# Design review: a two-helix minibinder against a Burkholderia NTF2 family protein

The target is a nuclear transport factor 2 family protein from *Burkholderia gladioli*, possibly one domain of it. Structures and binding effects alike are computed predictions here, not measurements.

Target sequence: MDVSDKIQAIVDQAAIVSLSHDYASAVDQFDNARFLSLFSDDAIFVGHNGFRYSGRDKISAIVPGLKELFVSTWHAVHQVNVKISGDHATGETYCTARYISRSESRESEVTTMTIRYRDELVRFAEGWRFRCRRQCQTWMEIGPISVFRK

Starting binder: MKKLTEKELKALPKELMRFHMEQNIRFGDLESKSPEEKKEYERQQKEFEKLLDRVVAAEKANA

This is the structural model for those sequences.
């Protein structure tokens, strides 16, 4: 592998790692436009139970659903492992996600999930995109929490 | 066709996400499930797909 190929691999890896962080940021800000921009037009999101959101138009339902169901979400990204082959890549992202339920009082509920995302990514002219993101949940904890009122 | 109210536009994606998250708890380990449990999962998957189609259609109607 010559120097030019090694530089491209580093650039591609950084871009794909950024997609995993951008996913978390876009969701936690309930920014659906930014969220959708991370996916290819024909992308598929697959939930832990195997339910599919096929295509960007279907994937567009995720963030609005989270926003209406939860007052806040928090996705902490940990390891991001990437394997690149040409214009294709696979990725693995470890994440701890917290979902704060809506409540009329300061007493609420948090759902904490340990998630491993398994990804397929494709490079387009405008950059890398998720072609498939599969959410694999390993653990879930539901417990009480106090939230700051505004 | 009449545009949906703000309340109706928020209710469908909320219902979809609640359904999805409840089913994650219910059907997490399908390999150990009986044939009847797998059949119920398939029924619930069809209900999810119908609800998702309604959400997408509602969003398009309000564009």
């Amino acid at each position: 592998m010559d120097v030019s190929d090694k530089i491209q691999a580093i650039v591609d890896q950084a871009a794909i790692v950024s997609l995993s962080h951008d996913y978390a940021s876009a969701v936690d800000q309930f920014d659906n436009a930014r969220f959708l921009s991370l996916f290819s037009d024909d992308a598929i999101f697959v939930g832990h139970n195997g339910f599919r959101y096929s295509g960007r138009d279907k994937i567009s339902a995720i963030v609005p659903g989270l926003k209406e169901l939860f007052v806040s979400t928090w996705h902490a990204v940990h390891q991001v492992n990437v394997k690149i082959s040409g214009d294709h890549a696979t990725g693995e992202t470890y994440c701890t996600a917290r979902y704060i339920s809506r409540s009329e009082s300061r007493e609420s509920e948090v759902t904490t999930m340990t998630i491993r995302y398994r990804d397929e990514l494709v490079r387009f002219a405008e950059g890398w995109r998720f072609r498939c993101r599969r959410q694999c949940q390993t653990w879930m904890e539901i417990g009480p929490i106090s939230v700051f009122r505004k | 066709m009449k545009k949906l109210t703000e309340k109706e536009l928020k209710a469908l994606p909320k219902e979809l996400m609640r359904f999805h998250m409840e089913q994650n708890i219910r059907f997490g380990d399908l390999e150990s499930k009986s044939p009847e449990e797998k059949k119920e999962y398939e029924r619930q998957q069809k209900e999810f797909e119908k609800l998702l189609d309604r959400v997408v259609a509602a969003e398009k109607a309000n564009a």

The 63-residue binder was modelled with two helices against the target. In helix 1, Met17 sat among target Ile62, Gly65, Leu66 and Leu69, with Lys10 and Lys14 near target Glu68. His20 hydrogen-bonded to target Tyr53, and Asn24 to target Asn49 and Gln137. In helix 2, Tyr41 hydrogen-bonded to the backbone of target Asn49, Phe48 covered target Phe51 and Tyr53, and Asp53 formed a salt bridge with target Lys58.

Each variant below was built on the best design so far, the incumbent, and replaced it only if predicted to bind better.

## 1. p.Leu16Met and p.Gln45Ser

With p.Leu16Met and p.Gln45Ser in place, the binder was predicted to outbind the incumbent, and both substitutions were carried forward. Leu16, in helix 1, had only light contact with target Tyr53 and Ala61; Met16 settled firmly against both. In helix 2, residue 45 lay against target Phe51 before and after. The fuller nonpolar contact at 16 may have helped, though the pair was not separated.

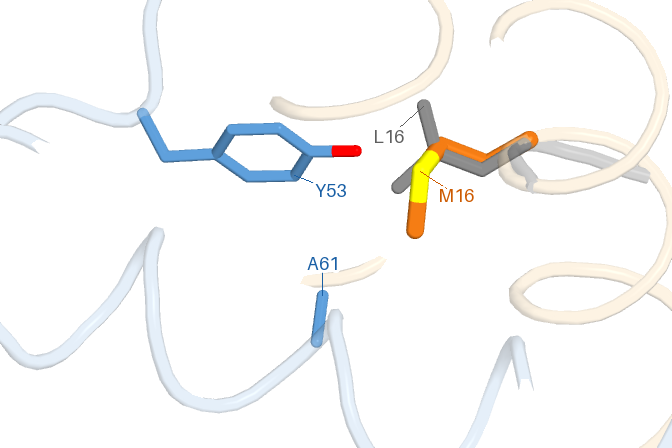
Close-up of p.Leu16Met near target Tyr53 and Ala61, with the old side chain gray, the new one orange and the target's residues blue. Here and below, any dashes link polar atoms that lie close in one sampled model; the discussion ignores those that don't recur across predictions.

## 2. p.Met16Phe and p.Glu59Leu

The p.Met16Phe and p.Glu59Leu variant looked, in prediction, like a better binder than the incumbent, and both substitutions were kept. Phe16 held the contacts with target Tyr53 and Ala61. Near the end of helix 2, Glu59 had brushed target Ser60 and Ala61, whereas Leu59 lay against target Pro64. Binder Glu49 also gained a salt bridge with target Lys58, while Asn24 lost its hydrogen bond to target Asn49. Nonpolar side chains probably suited both spots, but the gain cannot be assigned to either.

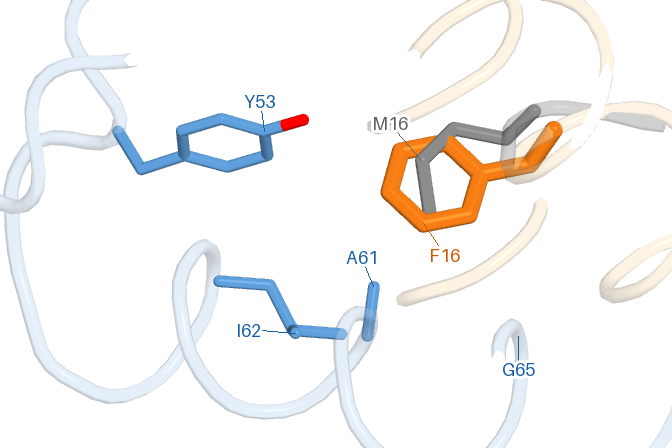
Close-up of p.Met16Phe near target Tyr53, Ala61, Ile62 and Gly65.

## 3. p.Arg18Gln and p.Val55Ile

Predicted outcome of p.Arg18Gln and p.Val55Ile: a complex with the target less stable than the incumbent's. Yet the listed contacts survived. Residue 18, in helix 1, still rested on target Leu69, and residue 55, in helix 2, on target Ala61. The contacts therefore do not explain the loss, nor show which substitution caused it.

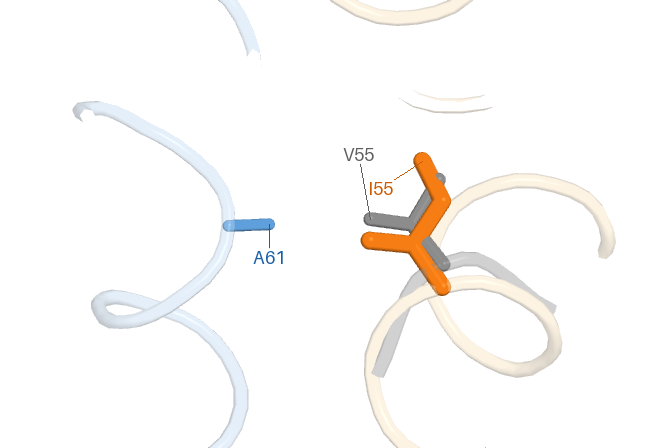
Close-up of p.Val55Ile near target Ala61.

## 4. p.Met17Thr and p.Glu49Ala

Variant p.Met17Thr with p.Glu49Ala behaved, in prediction, as a severely compromised binder. Met17 had filled the space among target Ile62, Gly65, Leu66 and Leu69. Thr17 lost Ile62, although its side chain gained a hydrogen bond to the backbone of Gly65. In helix 2, Ala49 stayed on target Phe51 but gave up the salt bridge with Lys58. The smaller, more polar Thr17 was probably a poor substitute in a nonpolar pocket, though Ala49 may share the blame.

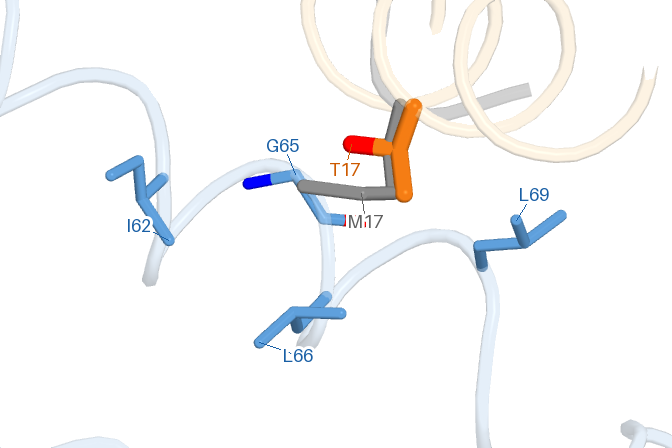
Close-up of p.Met17Thr near target Ile62, Gly65, Leu66 and Leu69.

## 5. p.Gln23Asn and p.Asp53Glu

With p.Gln23Asn and p.Asp53Glu in place, the binder was predicted to underperform the incumbent by a wide margin. Gln23, in helix 1, had hydrogen-bonded to target Asn49; Asn23 made only slight contact with His48 and Asn49. In helix 2, Glu53 preserved the salt bridge with target Lys58. Tyr41 also lost its hydrogen bond to the backbone of Phe51. Asn23's shorter side chain may have cost the polar contact, but that seems a small change for so large a drop.

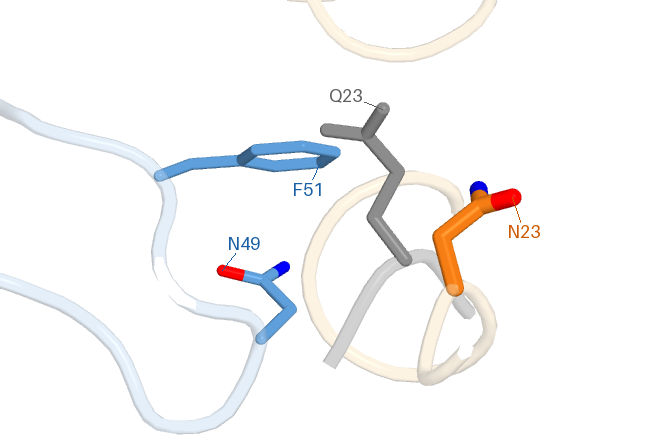
Close-up of p.Gln23Asn near target Asn49 and Phe51.

## 6. p.His20Asn and p.Leu59Gln

The p.His20Asn and p.Leu59Gln variant looked, in prediction, like neither a better nor a worse binder than the incumbent, which stayed in place. His20 had both stacked against and hydrogen-bonded to target Tyr53; Asn20 kept only a faint contact. Gln59 exchanged Leu59's contact with Pro64 for hydrogen bonds to Ser60, including its backbone. Binder Glu49 lost its salt bridge with Lys58. The new polar contacts at 59 may have offset the losses.

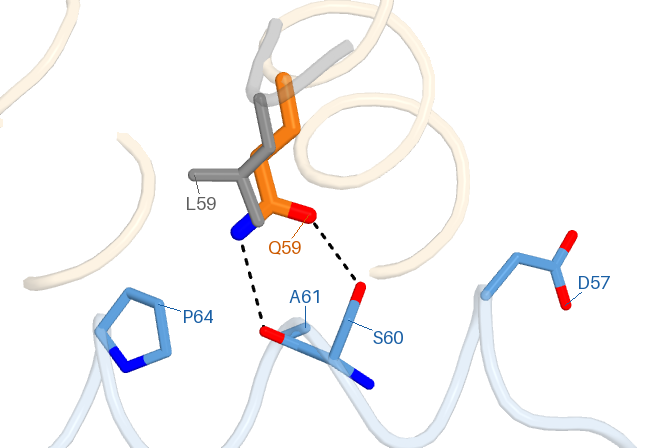
Close-up of p.Leu59Gln near target Asp57, Ser60, Ala61 and Pro64.

## 7. p.Phe16Leu and p.His20Phe

Predicted outcome of p.Phe16Leu and p.His20Phe: a complex with the target less stable than the incumbent's. Leu16 fell back to light contact with target Tyr53 and Ala61. Phe20 reached Gly47, Phe51 and Tyr53, but without His20's hydrogen bond to Tyr53. Glu49 lost both its contact with Phe51 and its salt bridge with Lys58. Added aromatic surface at 20 apparently did not make up for weaker packing at 16 and the other losses.

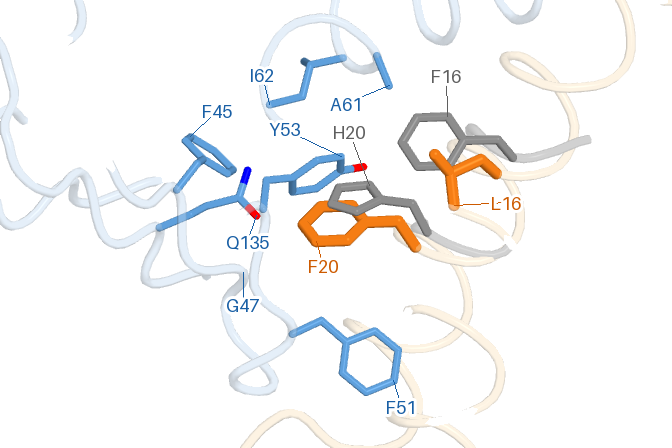
Close-up of p.His20Phe and p.Phe16Leu near target Phe45, Gly47, Phe51, Tyr53, Ala61, Ile62 and Gln135.

## 8. p.Phe16Ile and p.Phe27Ile

Variant p.Phe16Ile with p.Phe27Ile behaved, in prediction, as a severely compromised binder. Ile16 kept target Tyr53 but lost Ala61. Further along helix 1, Ile27 packed against target His48, where Phe27 had only grazed Asn49. The whole binder shifted, and contacts from Arg18 to Leu69 and from Ile25 to Met140 disappeared. Ile16, smaller and not aromatic, probably filled its site less well, but the role of Ile27 remains unresolved.

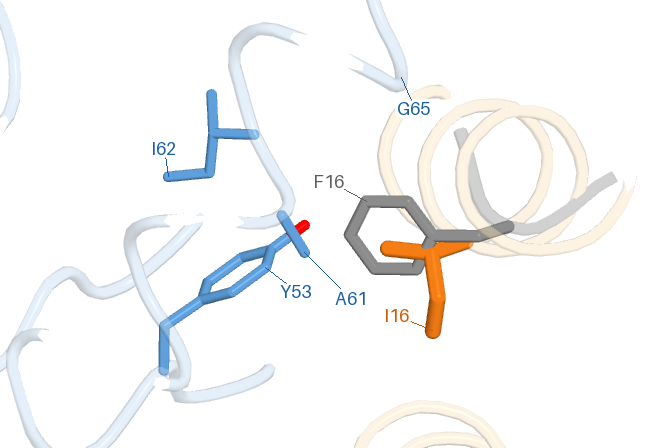
Close-up of p.Phe16Ile near target Tyr53, Ala61, Ile62 and Gly65.

## 9. p.Met17Ala and p.Glu49Asp

With p.Met17Ala and p.Glu49Asp in place, the binder was predicted to underperform the incumbent by a wide margin. Ala17 kept target Gly65 and Leu69 but lost Ile62 and Leu66. Asp49 had no steady contact, so both the salt bridge with Lys58 and the packing against Phe51 were gone. Loss of nonpolar bulk at 17 is a likely contributor, with the shorter acid at 49 a possible second.

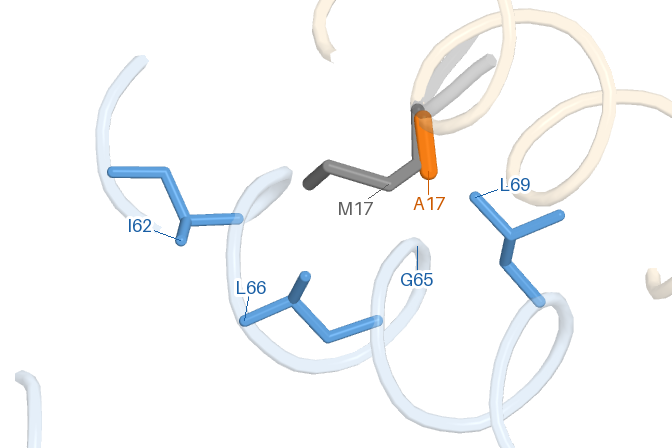
Close-up of p.Met17Ala near target Ile62, Gly65, Leu66 and Leu69.

## 10. p.Tyr41Arg and p.Val55Ile

The p.Tyr41Arg and p.Val55Ile variant looked, in prediction, like a far worse binder than the incumbent. Tyr41, in helix 2, had hydrogen-bonded to the backbone of target Asn49 and Phe51; Val55 had rested on Ala61. The variant's placement was too uncertain to read any new contacts. Replacing an aromatic side chain with a charged one may have disrupted the site, but Ile55 could also have contributed.

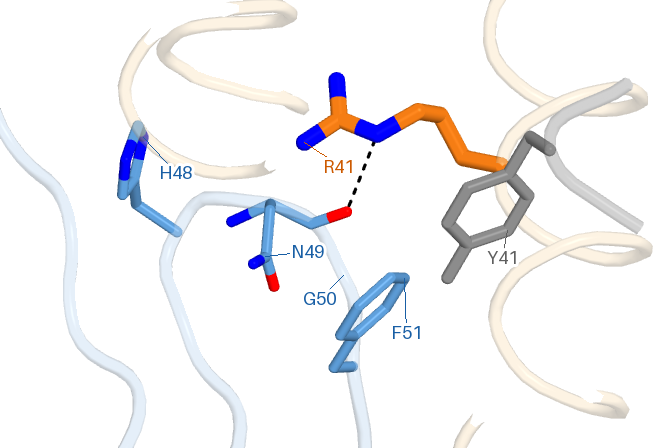
Close-up of p.Tyr41Arg near target His48, Asn49, Gly50 and Phe51.

## 11. p.Phe16Met and p.Leu52Lys

Predicted outcome of p.Phe16Met and p.Leu52Lys: a complex with the target far less stable than the incumbent's. Leu52, in helix 2, had covered target Phe51, Tyr53 and Lys58, while Phe16 sat on Tyr53 and Ala61. The model gave no dependable placement for the variant. Lys52 would put a positive charge near target Lys58, a plausible source of repulsion, though the effect was not isolated.

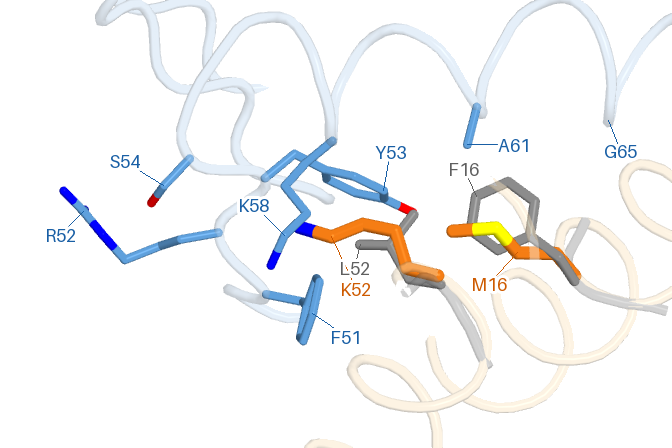
Close-up of p.Phe16Met and p.Leu52Lys, with the variant laid onto the earlier design's pose, near target Phe51, Arg52, Tyr53, Ser54, Lys58, Ala61 and Gly65.

## 12. p.His20Phe and p.Leu59Arg

Variant p.His20Phe with p.Leu59Arg behaved, in prediction, as a severely compromised binder. Phe20 still stacked on target Tyr53 but lost His20's hydrogen bond. Arg59 only skimmed Ser60 and Pro64, where Leu59 had lain firmly on Pro64. A charged side chain was probably a poor match for Pro64, though the two substitutions cannot be ranked.

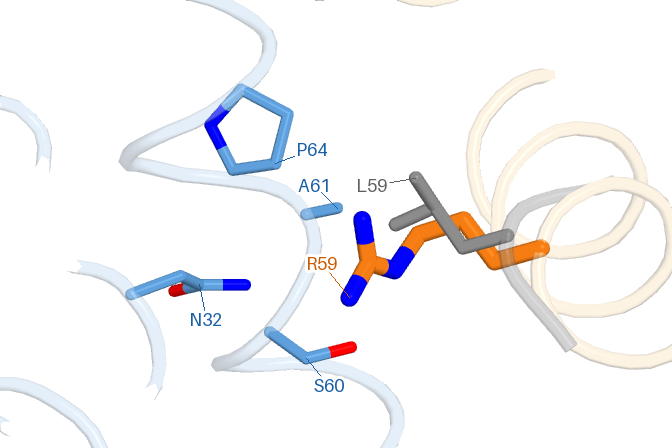
Close-up of p.Leu59Arg near target Asn32, Ser60, Ala61 and Pro64.

## 13. p.Gly28Pro and p.Phe48Tyr

With p.Gly28Pro and p.Phe48Tyr in place, the binder was predicted to underperform the incumbent by a wide margin. Pro28, late in helix 1, gained a backbone hydrogen bond to target His48. Tyr48 stayed on Phe51 and hydrogen-bonded to Tyr53. Tyr41's hydrogen bond to the backbone of Phe51 and Glu49's salt bridge with Lys58 were lost, but the same losses accompanied the evenly matched p.His20Asn and p.Leu59Gln variant. The contacts alone do not account for this drop.

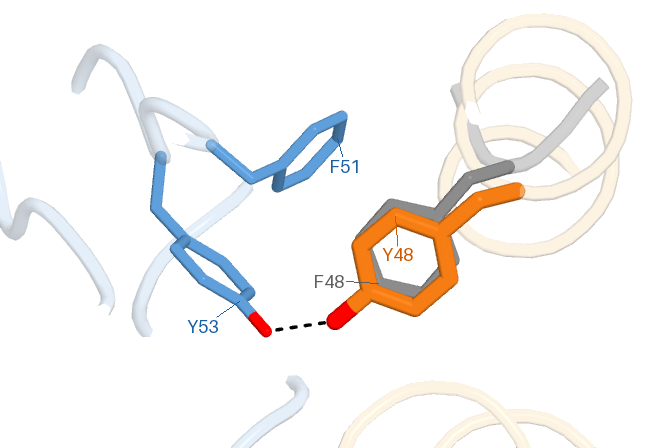
Close-up of p.Phe48Tyr near target Phe51 and Tyr53.

## 14. p.Phe48Ile and p.Val55Ala

The p.Phe48Ile and p.Val55Ala variant looked, in prediction, like neither a better nor a worse binder than the incumbent, which was retained. Ile48 kept target Phe51 but lost Tyr53, and Ala55 touched Ala61 only lightly. Meanwhile Phe16 and His20 moved onto Phe51, and Gly28 gained a backbone hydrogen bond to Asn49. These gains may have compensated for the smaller side chains.

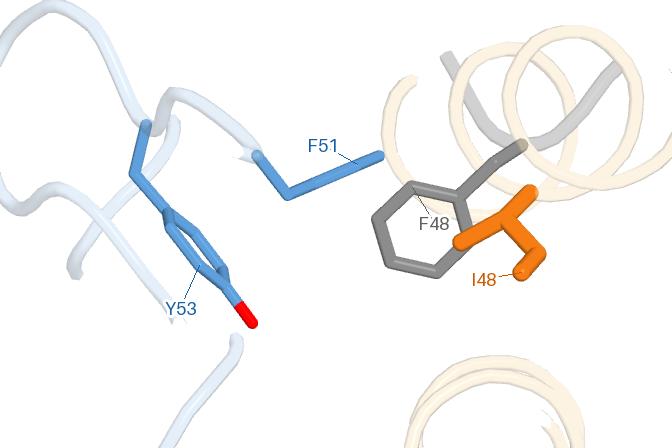
Close-up of p.Phe48Ile near target Phe51 and Tyr53.

## 15. p.Lys10Arg and p.Asn24Ser

Predicted outcome of p.Lys10Arg and p.Asn24Ser: a complex with the target about as stable as the incumbent's, which stayed in place. Arg10, near the start of helix 1, added a salt bridge to the existing contact with target Glu68. Ser24 kept a hydrogen bond to the backbone of Asn49 but lost the one to His48's backbone. The added charge pairing may have balanced that loss.

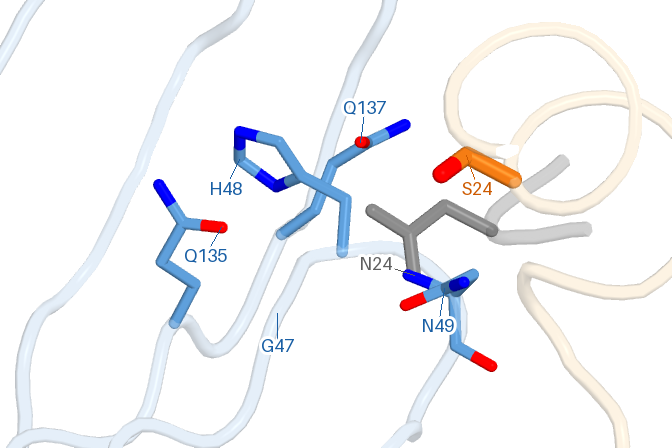
Close-up of p.Asn24Ser near target Gly47, His48, Asn49, Gln135 and Gln137.

## 16. p.Met21Gln and p.Tyr41Asp

Variant p.Met21Gln with p.Tyr41Asp behaved, in prediction, as a severely compromised binder. Met21, in helix 1, had packed among target Phe70, Tyr99 and Met113, and Tyr41 had hydrogen-bonded to the backbone of Asn49 and Phe51. No new contacts could be read because the modelled placement was unreliable. Both replacements were more polar, which probably suited these sites poorly, but their separate costs are unknown.

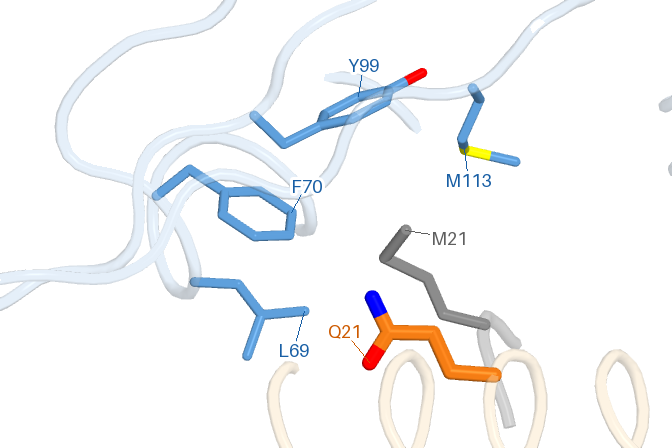
Close-up of p.Met21Gln near target Leu69, Phe70, Tyr99 and Met113.

## 17. p.Pro13Asn and p.Gly28Phe

With p.Pro13Asn and p.Gly28Phe in place, the binder was predicted to outbind the incumbent, and both substitutions were adopted. Asn13, early in helix 1, kept target Pro64 and added Glu68. Gly28 had only grazed His48 and Asn49; Phe28 covered His48, Gln137, Thr138 and Trp139, with a backbone hydrogen bond to His48. Phe27 gained a backbone hydrogen bond to Asn49. The large aromatic surface at 28 probably helped, though Asn13 may have contributed.

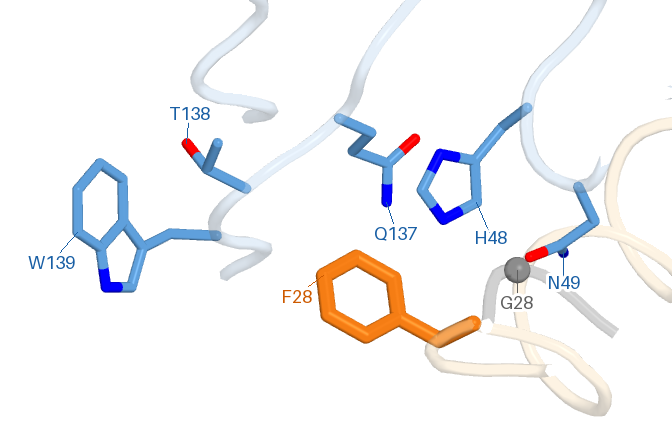
Close-up of p.Gly28Phe near target His48, Asn49, Gln137, Thr138 and Trp139.

## The final design

This last variant was the overall best, predicted to bind far better than the starting design. It carries p.Pro13Asn, p.Leu16Phe, p.Gly28Phe, p.Gln45Ser and p.Glu59Leu.

Final binder: MKKLTEKELKALNKEFMRFHMEQNIRFFDLESKSPEEKKEYERQSKEFEKLLDRVVAALKANA

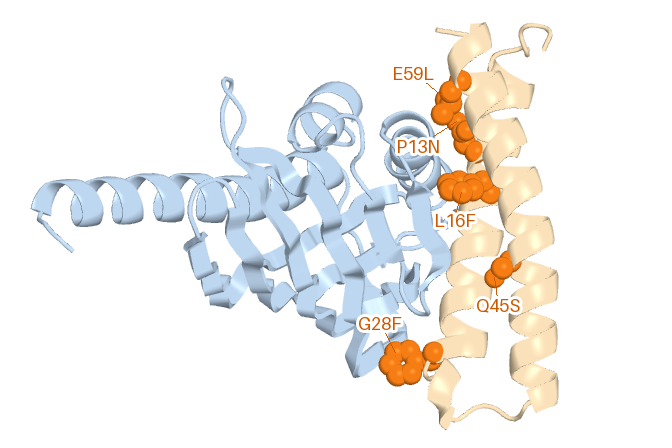
The whole final complex, with the target pale blue, the binder pale orange and the side chains that differ from the start shown as orange spheres.

## What this target wants from a binder

The predictions favor a nonpolar face on helix 1. Position 16 appears to want a large side chain against target Tyr53 and Ala61, with Phe the best supported; Leu and Ile appeared only in weaker variants once Phe was in place. Met17 should stay large and nonpolar, since both smaller replacements accompanied large losses, although Glu49 changed each time. Met21 is best kept for similar reasons, on thinner evidence. At 28, Phe is favored for reaching target His48 and Trp139, while Pro is best avoided.

On helix 2, the predictions favor keeping Tyr41 and Leu52; charged replacements at either coincided with large losses. Phe48 seems less strict, since Ile was tolerated alongside p.Val55Ala. Position 59 accepts Leu or Gln, but Arg looks risky. Val55 is safer than Ile, which appeared only in weaker variants.

Polar contacts need matching, not just adding. Acids at 49 and 53 can pair with target Lys58, and a base at 10 suits target Glu68. Yet Glu53 kept its salt bridge in a much weaker variant, and losing Glu49's did not always hurt. His20 is a sensible default: Asn was tolerated, while Phe appeared only in weaker variants. Because every variant changed two positions, these preferences remain provisional, and single substitutions would be the clearest next test.